# Tuning a Nanobody Against Cas2

The target is CRISPR-associated endonuclease Cas2 from Gluconobacter: MTSWIVSYDLRNAEGSQDYQPLWDYLKAHGAHRVQKSLWFLASPLSAKDLTKMLQSLIHPKDRILVAELVTNSWWVNAMPGTNDWVKANPPSR

The starting nanobody, numbered sequentially, is: QVQLVESGGGLVQAGGSLRLSCAASGFTSDPYITAWYRQAPGKEREWVAAIFKRFGSIKYADSVKGRFTISRDNAKNTVYLQMNSLKPEDTAVYYCYVFNKLAYWGQGTQVTVSA

A model of the two together, with the target as the first chain:
Amino acid sequence: MTSWIVSYDLRNAEGSQDYQPLWDYLKAHGAHRVQKSLWFLASPLSAKDLTKMLQSLIHPKDRILVAELVTNSWWVNAMPGTNDWVKANPPSR
Amino acid sequence: QVQLVESGGGLVQAGGSLRLSCAASGFTSDPYITAWYRQAPGKEREWVAAIFKRFGSIKYADSVKGRFTISRDNAKNTVYLQMNSLKPEDTAVYYCYVFNKLAYWGQGTQVTVSA
């Protein structure tokens, strides 16, 4: 299990894109929302495979970034529950 | 009650082929993701192949590209994994996975590839 940072920029200007599959995926896999468009997610997938999975749930032109959450990480005014989530899903390095 | 039942695992020599099946029941709508994962002893579960409802896309892990093919028979509600050119490193328990609001896992089927 690796703790990942998942960040996106959903650029569908037409506003018709259904993002419910993305929200359902994040919720079903125990992701925690840290900022407006940034989540922490624990997954055994590599960054590459997790990105392939998530990209298939959003518009082809949307932006997505997956990076490893490591111990040398810091935040201020994260959404409630962030510290508890990290305690339950600590960085591996 | 959602149920996923894998079959088709077994022992095969390197270079051989197997076809895994996963019979799915209890779903009320098409899943967003239908996939195969595998787990070798002492290793983390890894993704192998997936079919995505959105745009009908199919994606493979790099380690199996060109050797494995995922497919689905909607009439039988069954997903398949055709595994060709098998290698000893493909030895694992293979799990069927379906995502439709919730994540569902099968019990797994053992695949063993001897040198």
């Amino acid at each position: 299990m690796t703790s990942w940072i998942v960040s996106y920029d959903l650029r569908n200007a037409e506003g018709s894109q259904d993002y419910q599959p993305l929200w359902d995926y994040l919720k079903a896999h125990g992701a925690h929302r840290v900022q407006k468009s940034l989540w922490f997610l624990a997954s055994p997938l590599s960054a590459k495979d997790l990105t392939k999975m998530l990209q298939s749930l959003i518009h082809p032109k949307d932006r997505i970034l997956v990076a490893e959450l490591v111990t040398n990480s810091w935040w201020v005014n994260a959404m409630p529950g962030t510290n508890d989530w990290v305690k339950a899903n600590p960085p591996s390095r | 009650q959602v149920q996923l039942v894998e079959s088709g695992g077994g022992l095969v020599q390197a270079g051989g082929s197997l076809r895994l099946s996963c019979a799915a029941s209890g779903f009320t709508s098409d899943p967003y993701i239908t996939a195969w994962y595998r787990q070798a002893p002492g290793k983390e579960r890894e993704w192998v192949a997936a079919i995505f409802k959105r745009f009908g896309s199919i994606k493979y892990a790099d380690s199996v590209k060109g050797r494995f093919t995922i497919s689905r028979d909607n009439a039988k509600n069954t997903v398949y994994l055709q595994m060709n050119s098998l290698k000893p490193e493909d030895t694992a328990v293979y799990y069927c996975y379906v995502f439709n609001k919730l994540a569902y896992w099968g019990q797994g089927t053992q695949v063993t590839v001897s040198a």

Every structure and outcome here is a computer prediction, with nothing measured in a lab.

## CDR3 and CDR2 against the target's helices

Problem 1. Would the Tyr97Leu+Lys101Tyr variant outcompete the starting design for the target?

Solution. No, it is predicted to lose badly. In CDR3, binder Tyr97 hydrogen-bonds to target His29, while binder Lys101 only grazes target Asp24 and Ala28. Leucine cannot make that hydrogen bond, which may matter, but the variant cannot be placed reliably and neither mutation is tested alone. The start remains the working design.

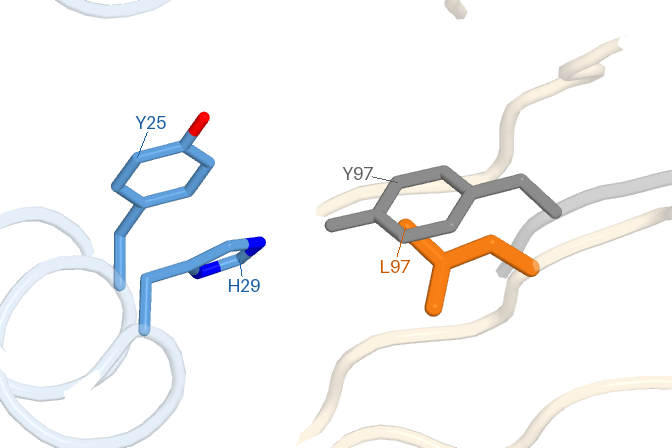
Tyr97Leu near target Tyr25 and His29, with the old side chain gray, the new one orange and target residues blue. The close-ups each come from a single predicted structure, whose polar contacts are dashed; the description keeps to bonds found in a majority of the models.

Problem 2. In the computational model, does Phe99Leu tighten or loosen the complex?

Solution. It tightens the modelled complex greatly and enters the working design. Binder Phe99 lies against target Asp24, Tyr25, Ala28 and His29, of which the smaller leucine keeps Asp24 and Tyr25. Binder Tyr97 now settles against target His29, while framework Tyr37 leaves target Leu45. Less bulk may let CDR3 seat better in this setting.

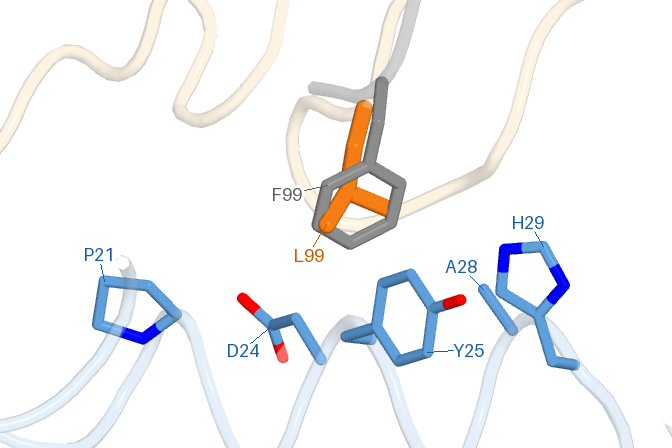
Phe99Leu beside target Asp24, Tyr25, Ala28 and His29.

Problem 3. With Arg54Leu, does the binder become less sticky toward the target?

Solution. No, it is predicted to be about equally sticky, and the mutation is not kept. In CDR2, Arg54 hydrogen-bonds to the backbone of target Asp18 and touches Asp18 and Ile58. Leucine instead rests on target Leu57 and Ile58, so hydrophobic contact may offset the lost bond.

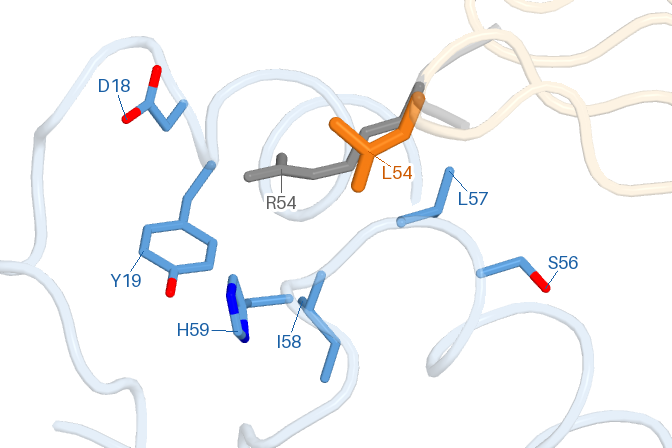
Arg54Leu near target Asp18, Leu57 and Ile58.

Problem 4. What is your best estimate: does Phe55Gln+Gly56Asn strengthen, weaken or preserve binding?

Solution. It strengthens binding, by the computed estimate, and both mutations carry forward. Binder Gln55 meets target Pro60 as phenylalanine did, and binder position 56 has no lasting contact before or after. Nearby, binder Arg54 gains contact with target Leu57. Perhaps CDR2 shifts favorably, but neither mutation can take the credit alone.

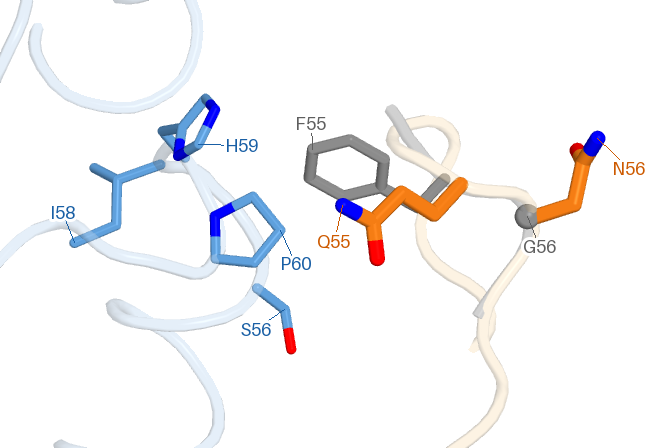
Phe55Gln+Gly56Asn near target Ser56, Ile58 and Pro60.

## CDR1 and CDR3 around target Asp24

Problem 5. Might Tyr32Asp make this nanobody a weaker binder?

Solution. Yes, it is predicted to be weaker, so tyrosine stays. In CDR1, Tyr32 leans on target Pro21 and Asp24 and hydrogen-bonds to Asp24. Aspartate still touches Pro21 but brings a negative charge close to Asp24, a likely repulsion. Binder Gln55 gains contact with target Ser56 and hydrogen bonds to the backbone of target Gln55 and Ile58, apparently without making up the loss.

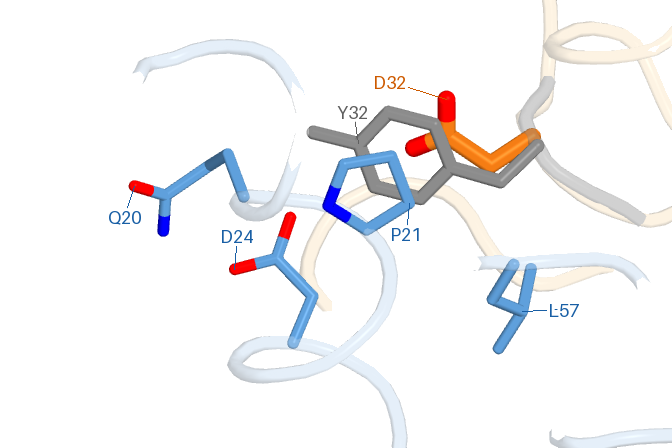
Tyr32Asp beside target Pro21 and Asp24.

Problem 6. Would Asp30Ser+Tyr32Asp+Leu99Phe outcompete the working design?

Solution. No, it is expected to lose by a wide margin and is dropped. Binder position 30 has no stable contact either way. Binder Asp32 loses tyrosine's bond to target Asp24 and scarcely reaches Pro21, while binder Phe99 adds target Asp24 to leucine's contact with Tyr25. Binder Gln55 again reaches target Gln55 and Ser56. Tyr32Asp hurts on its own, so it probably contributes, but the other shares are unknown.

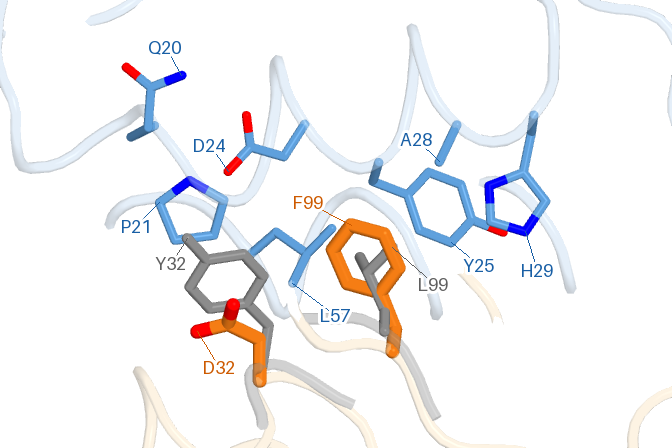
Leu99Phe+Tyr32Asp near target Pro21, Asp24 and Tyr25.

Problem 7. Does Tyr32Arg tighten or loosen the modelled complex?

Solution. It loosens the modelled complex severely and is set aside. A positive charge might seem a natural partner for target Asp24, yet no trustworthy arrangement emerges. The tyrosine's fit against target Pro21 and Asp24 seems to supply something that opposite charge cannot.

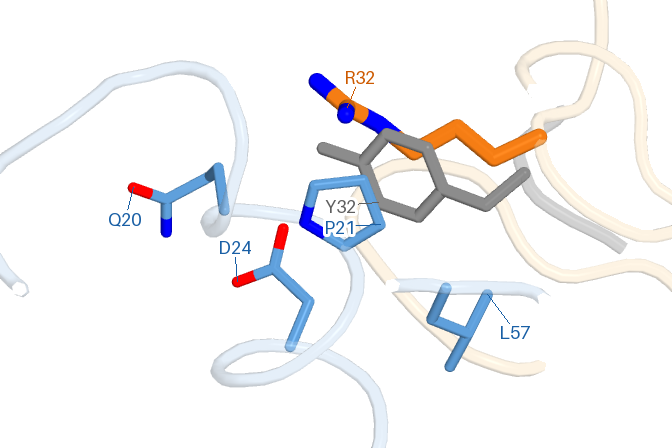
Tyr32Arg laid onto the earlier design's pose, near target Pro21 and Asp24.

Problem 8. With Leu99Asn, does the binder become less sticky?

Solution. Yes, far less sticky in the prediction, so leucine stays. Binder Leu99 rests against target Tyr25, whereas the asparagine variant finds no dependable placement. The side chains are similar in size, which suggests that a polar amide is a poor substitute for a hydrophobic group beside this ring.

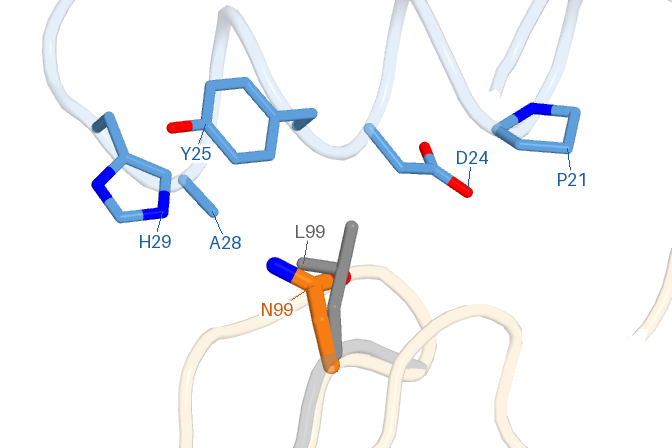
Leu99Asn overlaid on the earlier design's pose, near target Asp24 and Tyr25.

## The loops around target Pro21 and Leu57

Problem 9. Would you estimate that Arg54Leu+Lys59Asp+Ala103Val strengthens, weakens or preserves binding?

Solution. It strengthens predicted binding, and all three mutations join the working design. Binder Leu54 gives up arginine's hydrogen bonds to the backbone of target Asp18 and Ile58 and sits on hydrophobic Pro21 and Leu57. In CDR2, Asp59 trades lysine's hydrogen bonds to target Gln55 and Ser56 for a salt bridge with target Lys52. In CDR3, Val103 presses on target Ala28 and His29, which alanine only brushes.

Elsewhere, binder Gln55 engages target Gln55 and Ser56, and binder Leu99 reaches target Leu57, while target Lys52 loses its bonds to framework Tyr60 and Asp62. Arg54Leu alone is neutral in an earlier design, hinting that the other mutations matter, but neither is isolated.

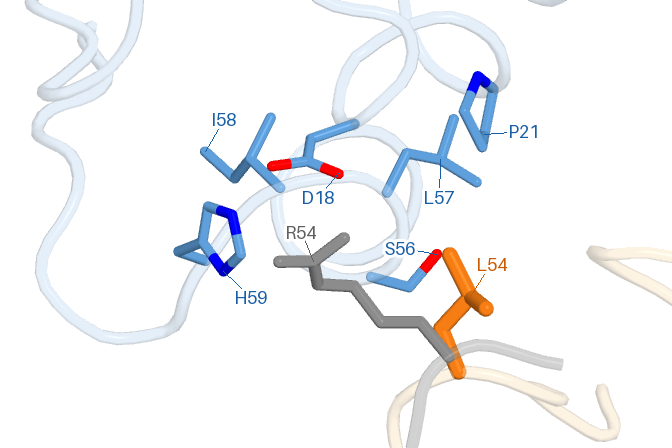
Arg54Leu among target Asp18, Pro21, Leu57 and Ile58.

Problem 10. Can you tell whether Tyr32Phe+Tyr97Phe makes a weaker binder?

Solution. Yes, a much weaker one is predicted, so both tyrosines stay. The rings remain, but the hydroxyls go. Binder Tyr32 hydrogen-bonds to target Asp24, and binder Tyr97 to target His29. Losing those bonds is one possible cause, though the variant yields no reliable structure to check.

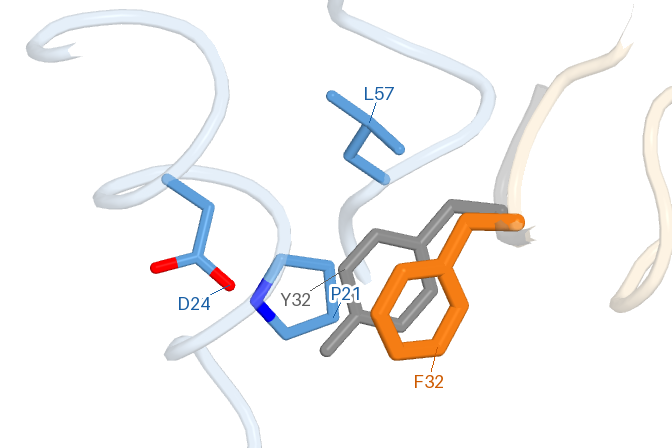
Tyr32Phe laid onto the earlier design's pose, near target Pro21, Asp24 and Leu57.

Problem 11. Would the Leu54Ile variant outcompete the working design?

Solution. Plausibly not; they are predicted to be evenly matched, and leucine stays. Both isomers cover target Pro21 and Leu57, so this patch seems indifferent to where the side chain branches. An added hydrogen bond from binder Gln55 to the backbone of target Ile58 brings no evident gain.

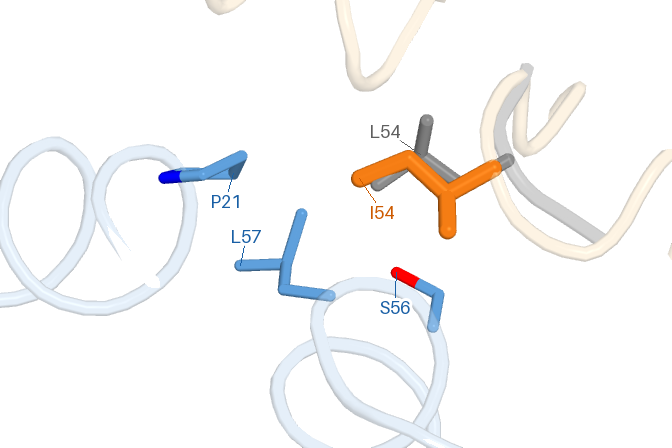
Leu54Ile beside target Pro21, Ser56 and Leu57.

Problem 12. In the model, does Leu99Phe tighten or loosen the present complex?

Solution. It tightens the modelled complex, and phenylalanine returns to the working design. The ring keeps leucine's contacts with target Tyr25 and Leu57 and adds Asp24. Binder Gln55 bonds to the backbone of target Ile58, although binder Tyr32 lets go of target Asp24 and binder Tyr97 retains only its hydrogen bond to target His29.

This reverses the preference in trial 2. The starting phenylalanine lies toward target Ala28 and His29, whereas this one reaches Leu57, so the intervening mutations may give the ring a better seat.

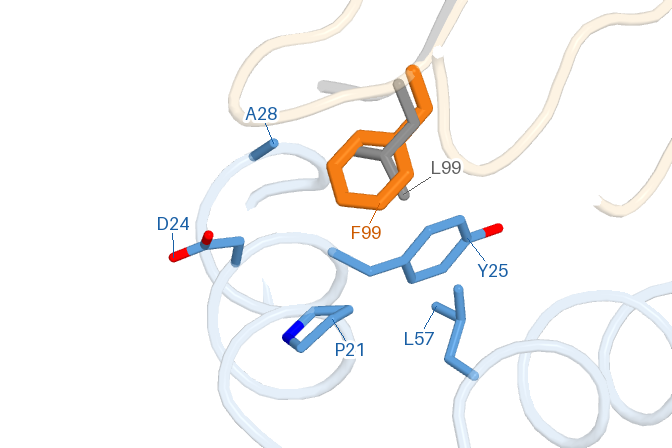
Leu99Phe near target Asp24, Tyr25 and Leu57.

## The binder's aromatic side chains

Problem 13. With Phe99Pro, does the binder become less sticky?

Solution. Yes, it is computed to be far less sticky and is discarded. Proline removes the aromatic ring lying on target Asp24, Tyr25 and Leu57, and it also constrains the CDR3 backbone. Either could be responsible, and no credible complex emerges to distinguish them.

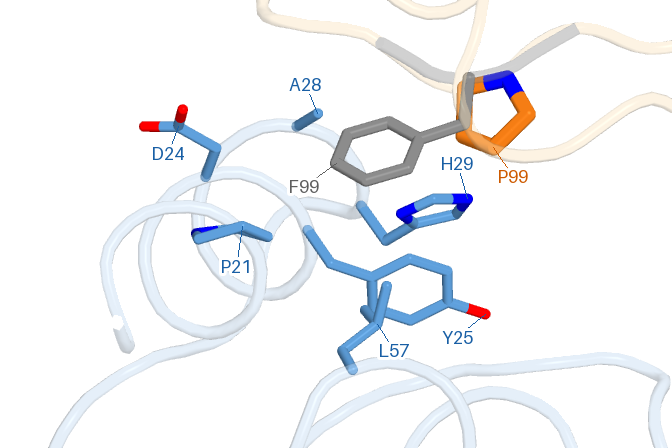
Phe99Pro overlaid on the earlier design's pose, near target Asp24, Tyr25 and Leu57.

Problem 14. By your estimate, does Phe52Met+Phe99Tyr+Lys101Tyr strengthen, weaken or preserve binding?

Solution. It weakens predicted binding sharply, and nothing is kept. A flexible methionine replaces the CDR2 ring on target Met53 and Ser56. Binder position 99 gains a hydroxyl where it meets target Asp24, Tyr25 and Leu57, and a bulky ring replaces the lysine skimming target Asp24 and Ala28. The variant's placement is too uncertain to assign blame. Lys101Tyr also features in trial 1, but never alone.

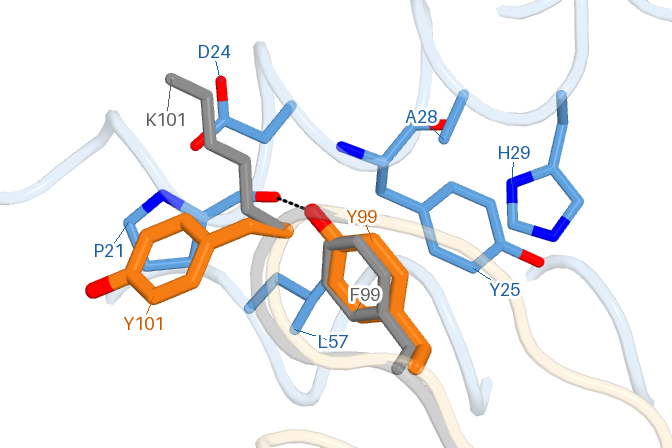
Phe99Tyr+Lys101Tyr near target Asp24, Tyr25, Ala28 and Leu57.

Problem 15. Might Tyr32Phe by itself make this a weaker binder?

Solution. Yes, far weaker in the prediction, so it is rejected. Binder Tyr32 touches target Pro21 and Leu57. Phenylalanine keeps only Pro21, and binder Leu54 slips off that same proline. The hydroxyl may help position these side chains, but its bond to target Asp24 is already absent from the working design, so the contacts do not fully explain so large a loss.

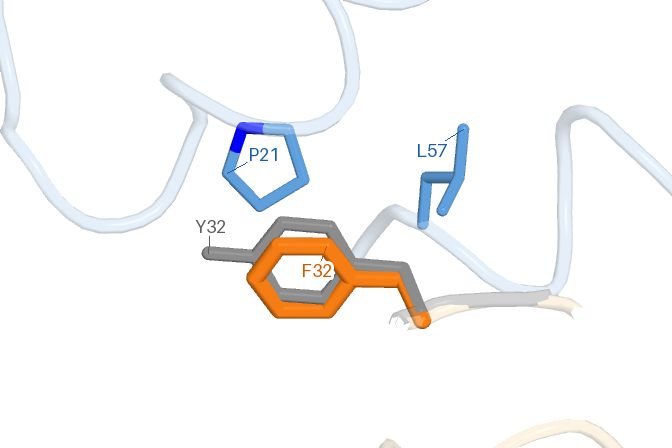
Tyr32Phe beside target Pro21 and Leu57.

Problem 16. Would Tyr32Thr+Leu54Tyr+Asp59Lys outcompete the working design?

Solution. No, it is predicted to fall far behind and is not adopted. The short binder Thr32 hardly reaches target Pro21 and Leu57, and binder Tyr54 keeps Pro21 but loses Leu57. Binder Lys59 exchanges the salt bridge for hydrogen bonds to target Ser56 and the Lys52 backbone.

Framework Tyr60 and Asp62 regain target Lys52, but framework Tyr37 leaves target Leu45, and binder Phe99 moves from target Leu57 to Ala28. Uncovering hydrophobic Leu57 is a plausible shared cost.

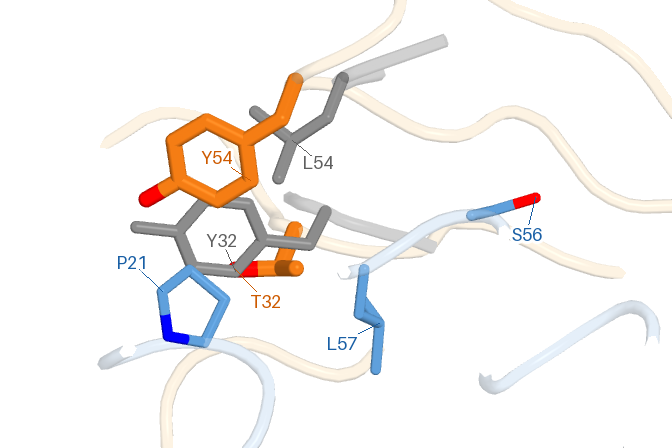
Leu54Tyr+Tyr32Thr near target Pro21, Ser56 and Leu57.

Problem 17. Does Tyr32Gln+Phe52Tyr+Leu102Asn tighten or loosen the modelled complex?

Solution. It loosens the modelled complex greatly, and the working design stands. Binder Gln32 retains target Pro21 but not Leu57. Binder Tyr52 still meets target Met53 and Ser56, and CDR3 position 102 only brushes target Ala28 either way.

Elsewhere, binder Leu54 loses target Pro21, framework Glu44 loses target Pro44, and framework Trp47 swaps target Lys52 for Leu45. Replacing Tyr32 is a likely contributor, given the single mutations there, though this trial cannot separate the effects.

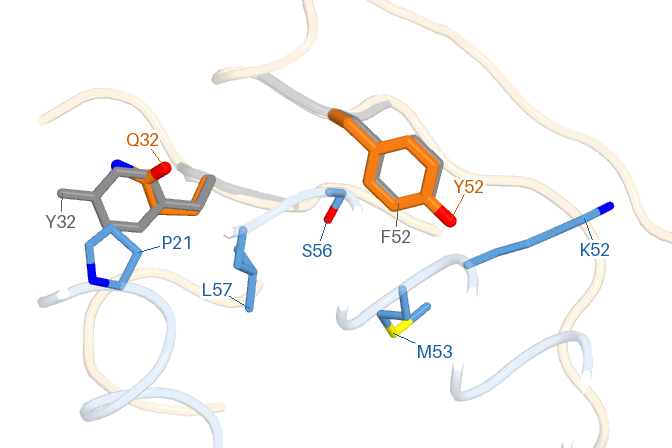
Phe52Tyr+Tyr32Gln near target Pro21, Met53, Ser56 and Leu57.

Problem 18. With Tyr32Asn+Leu54Asn+Leu102Trp, does the binder become less sticky?

Solution. Yes, it is expected to be much less sticky and is dropped. Small polar amides replace side chains covering target Pro21 and Leu57, while tryptophan adds bulk at a position that only skims target Ala28. Lost hydrophobic cover is a reasonable guess, but the model offers no convincing arrangement to confirm it.

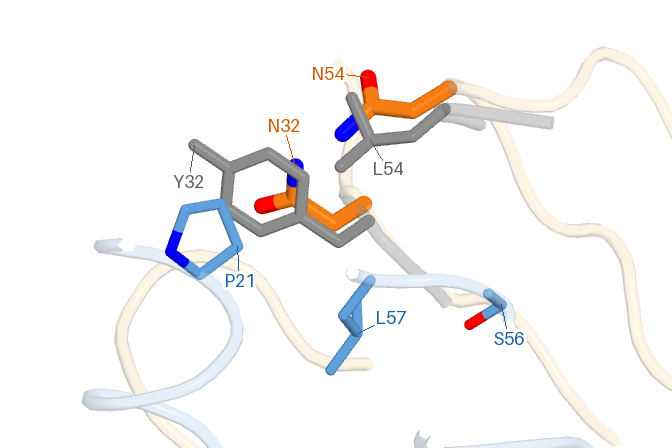
Leu54Asn+Tyr32Asn laid onto the earlier design's pose, near target Pro21, Ser56 and Leu57.

## The whole interface

The best design comes from trial 12 and differs from the start by Arg54Leu+Phe55Gln+Gly56Asn+Lys59Asp+Ala103Val. It is predicted to bind far better than the start, with a confidently modelled interface.

Its sequence is: QVQLVESGGGLVQAGGSLRLSCAASGFTSDPYITAWYRQAPGKEREWVAAIFKLQNSIDYADSVKGRFTISRDNAKNTVYLQMNSLKPEDTAVYYCYVFNKLVYWGQGTQVTVSA

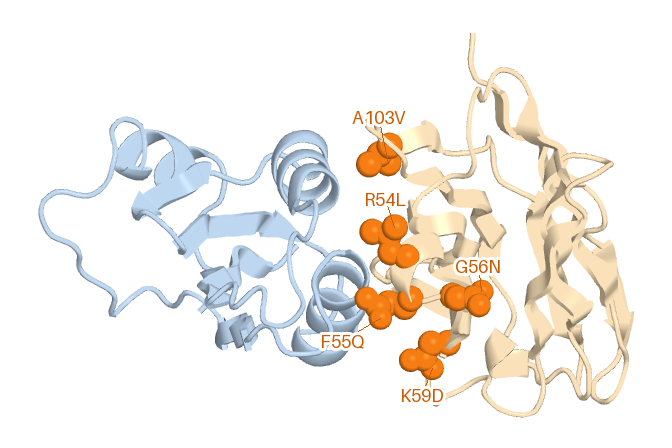
The final complex, with the target pale blue, the binder pale orange and side chains that differ from the start as orange spheres.

The predictions favor a binder that covers target Pro21, Tyr25, Met53 and Leu57 with hydrophobic and aromatic side chains. Binder position 32 wants tyrosine, since every variant replacing it fares worse, even with phenylalanine. Position 99 wants leucine or phenylalanine, with the choice depending on the rest of the design. Position 54 accepts leucine and isoleucine equally. Binder Ile33, Tyr37, Trp47 and Phe52 complete the contact surface, though none is tested alone.

Around that surface, the favored design pairs binder Asp59 with target Lys52, binder Asp62 with target Lys48, and binder Tyr97 and Val103 with target His29, while binder Gln55 hydrogen-bonds to the target backbone. Binder Gln55, Asn56, Asp59 and Val103 are supported only as members of combinations.

The predictions argue against a negative charge at binder position 32, asparagine or proline at 99, and combinations that uncover target Leu57. They also favor retesting a position once its neighbors change.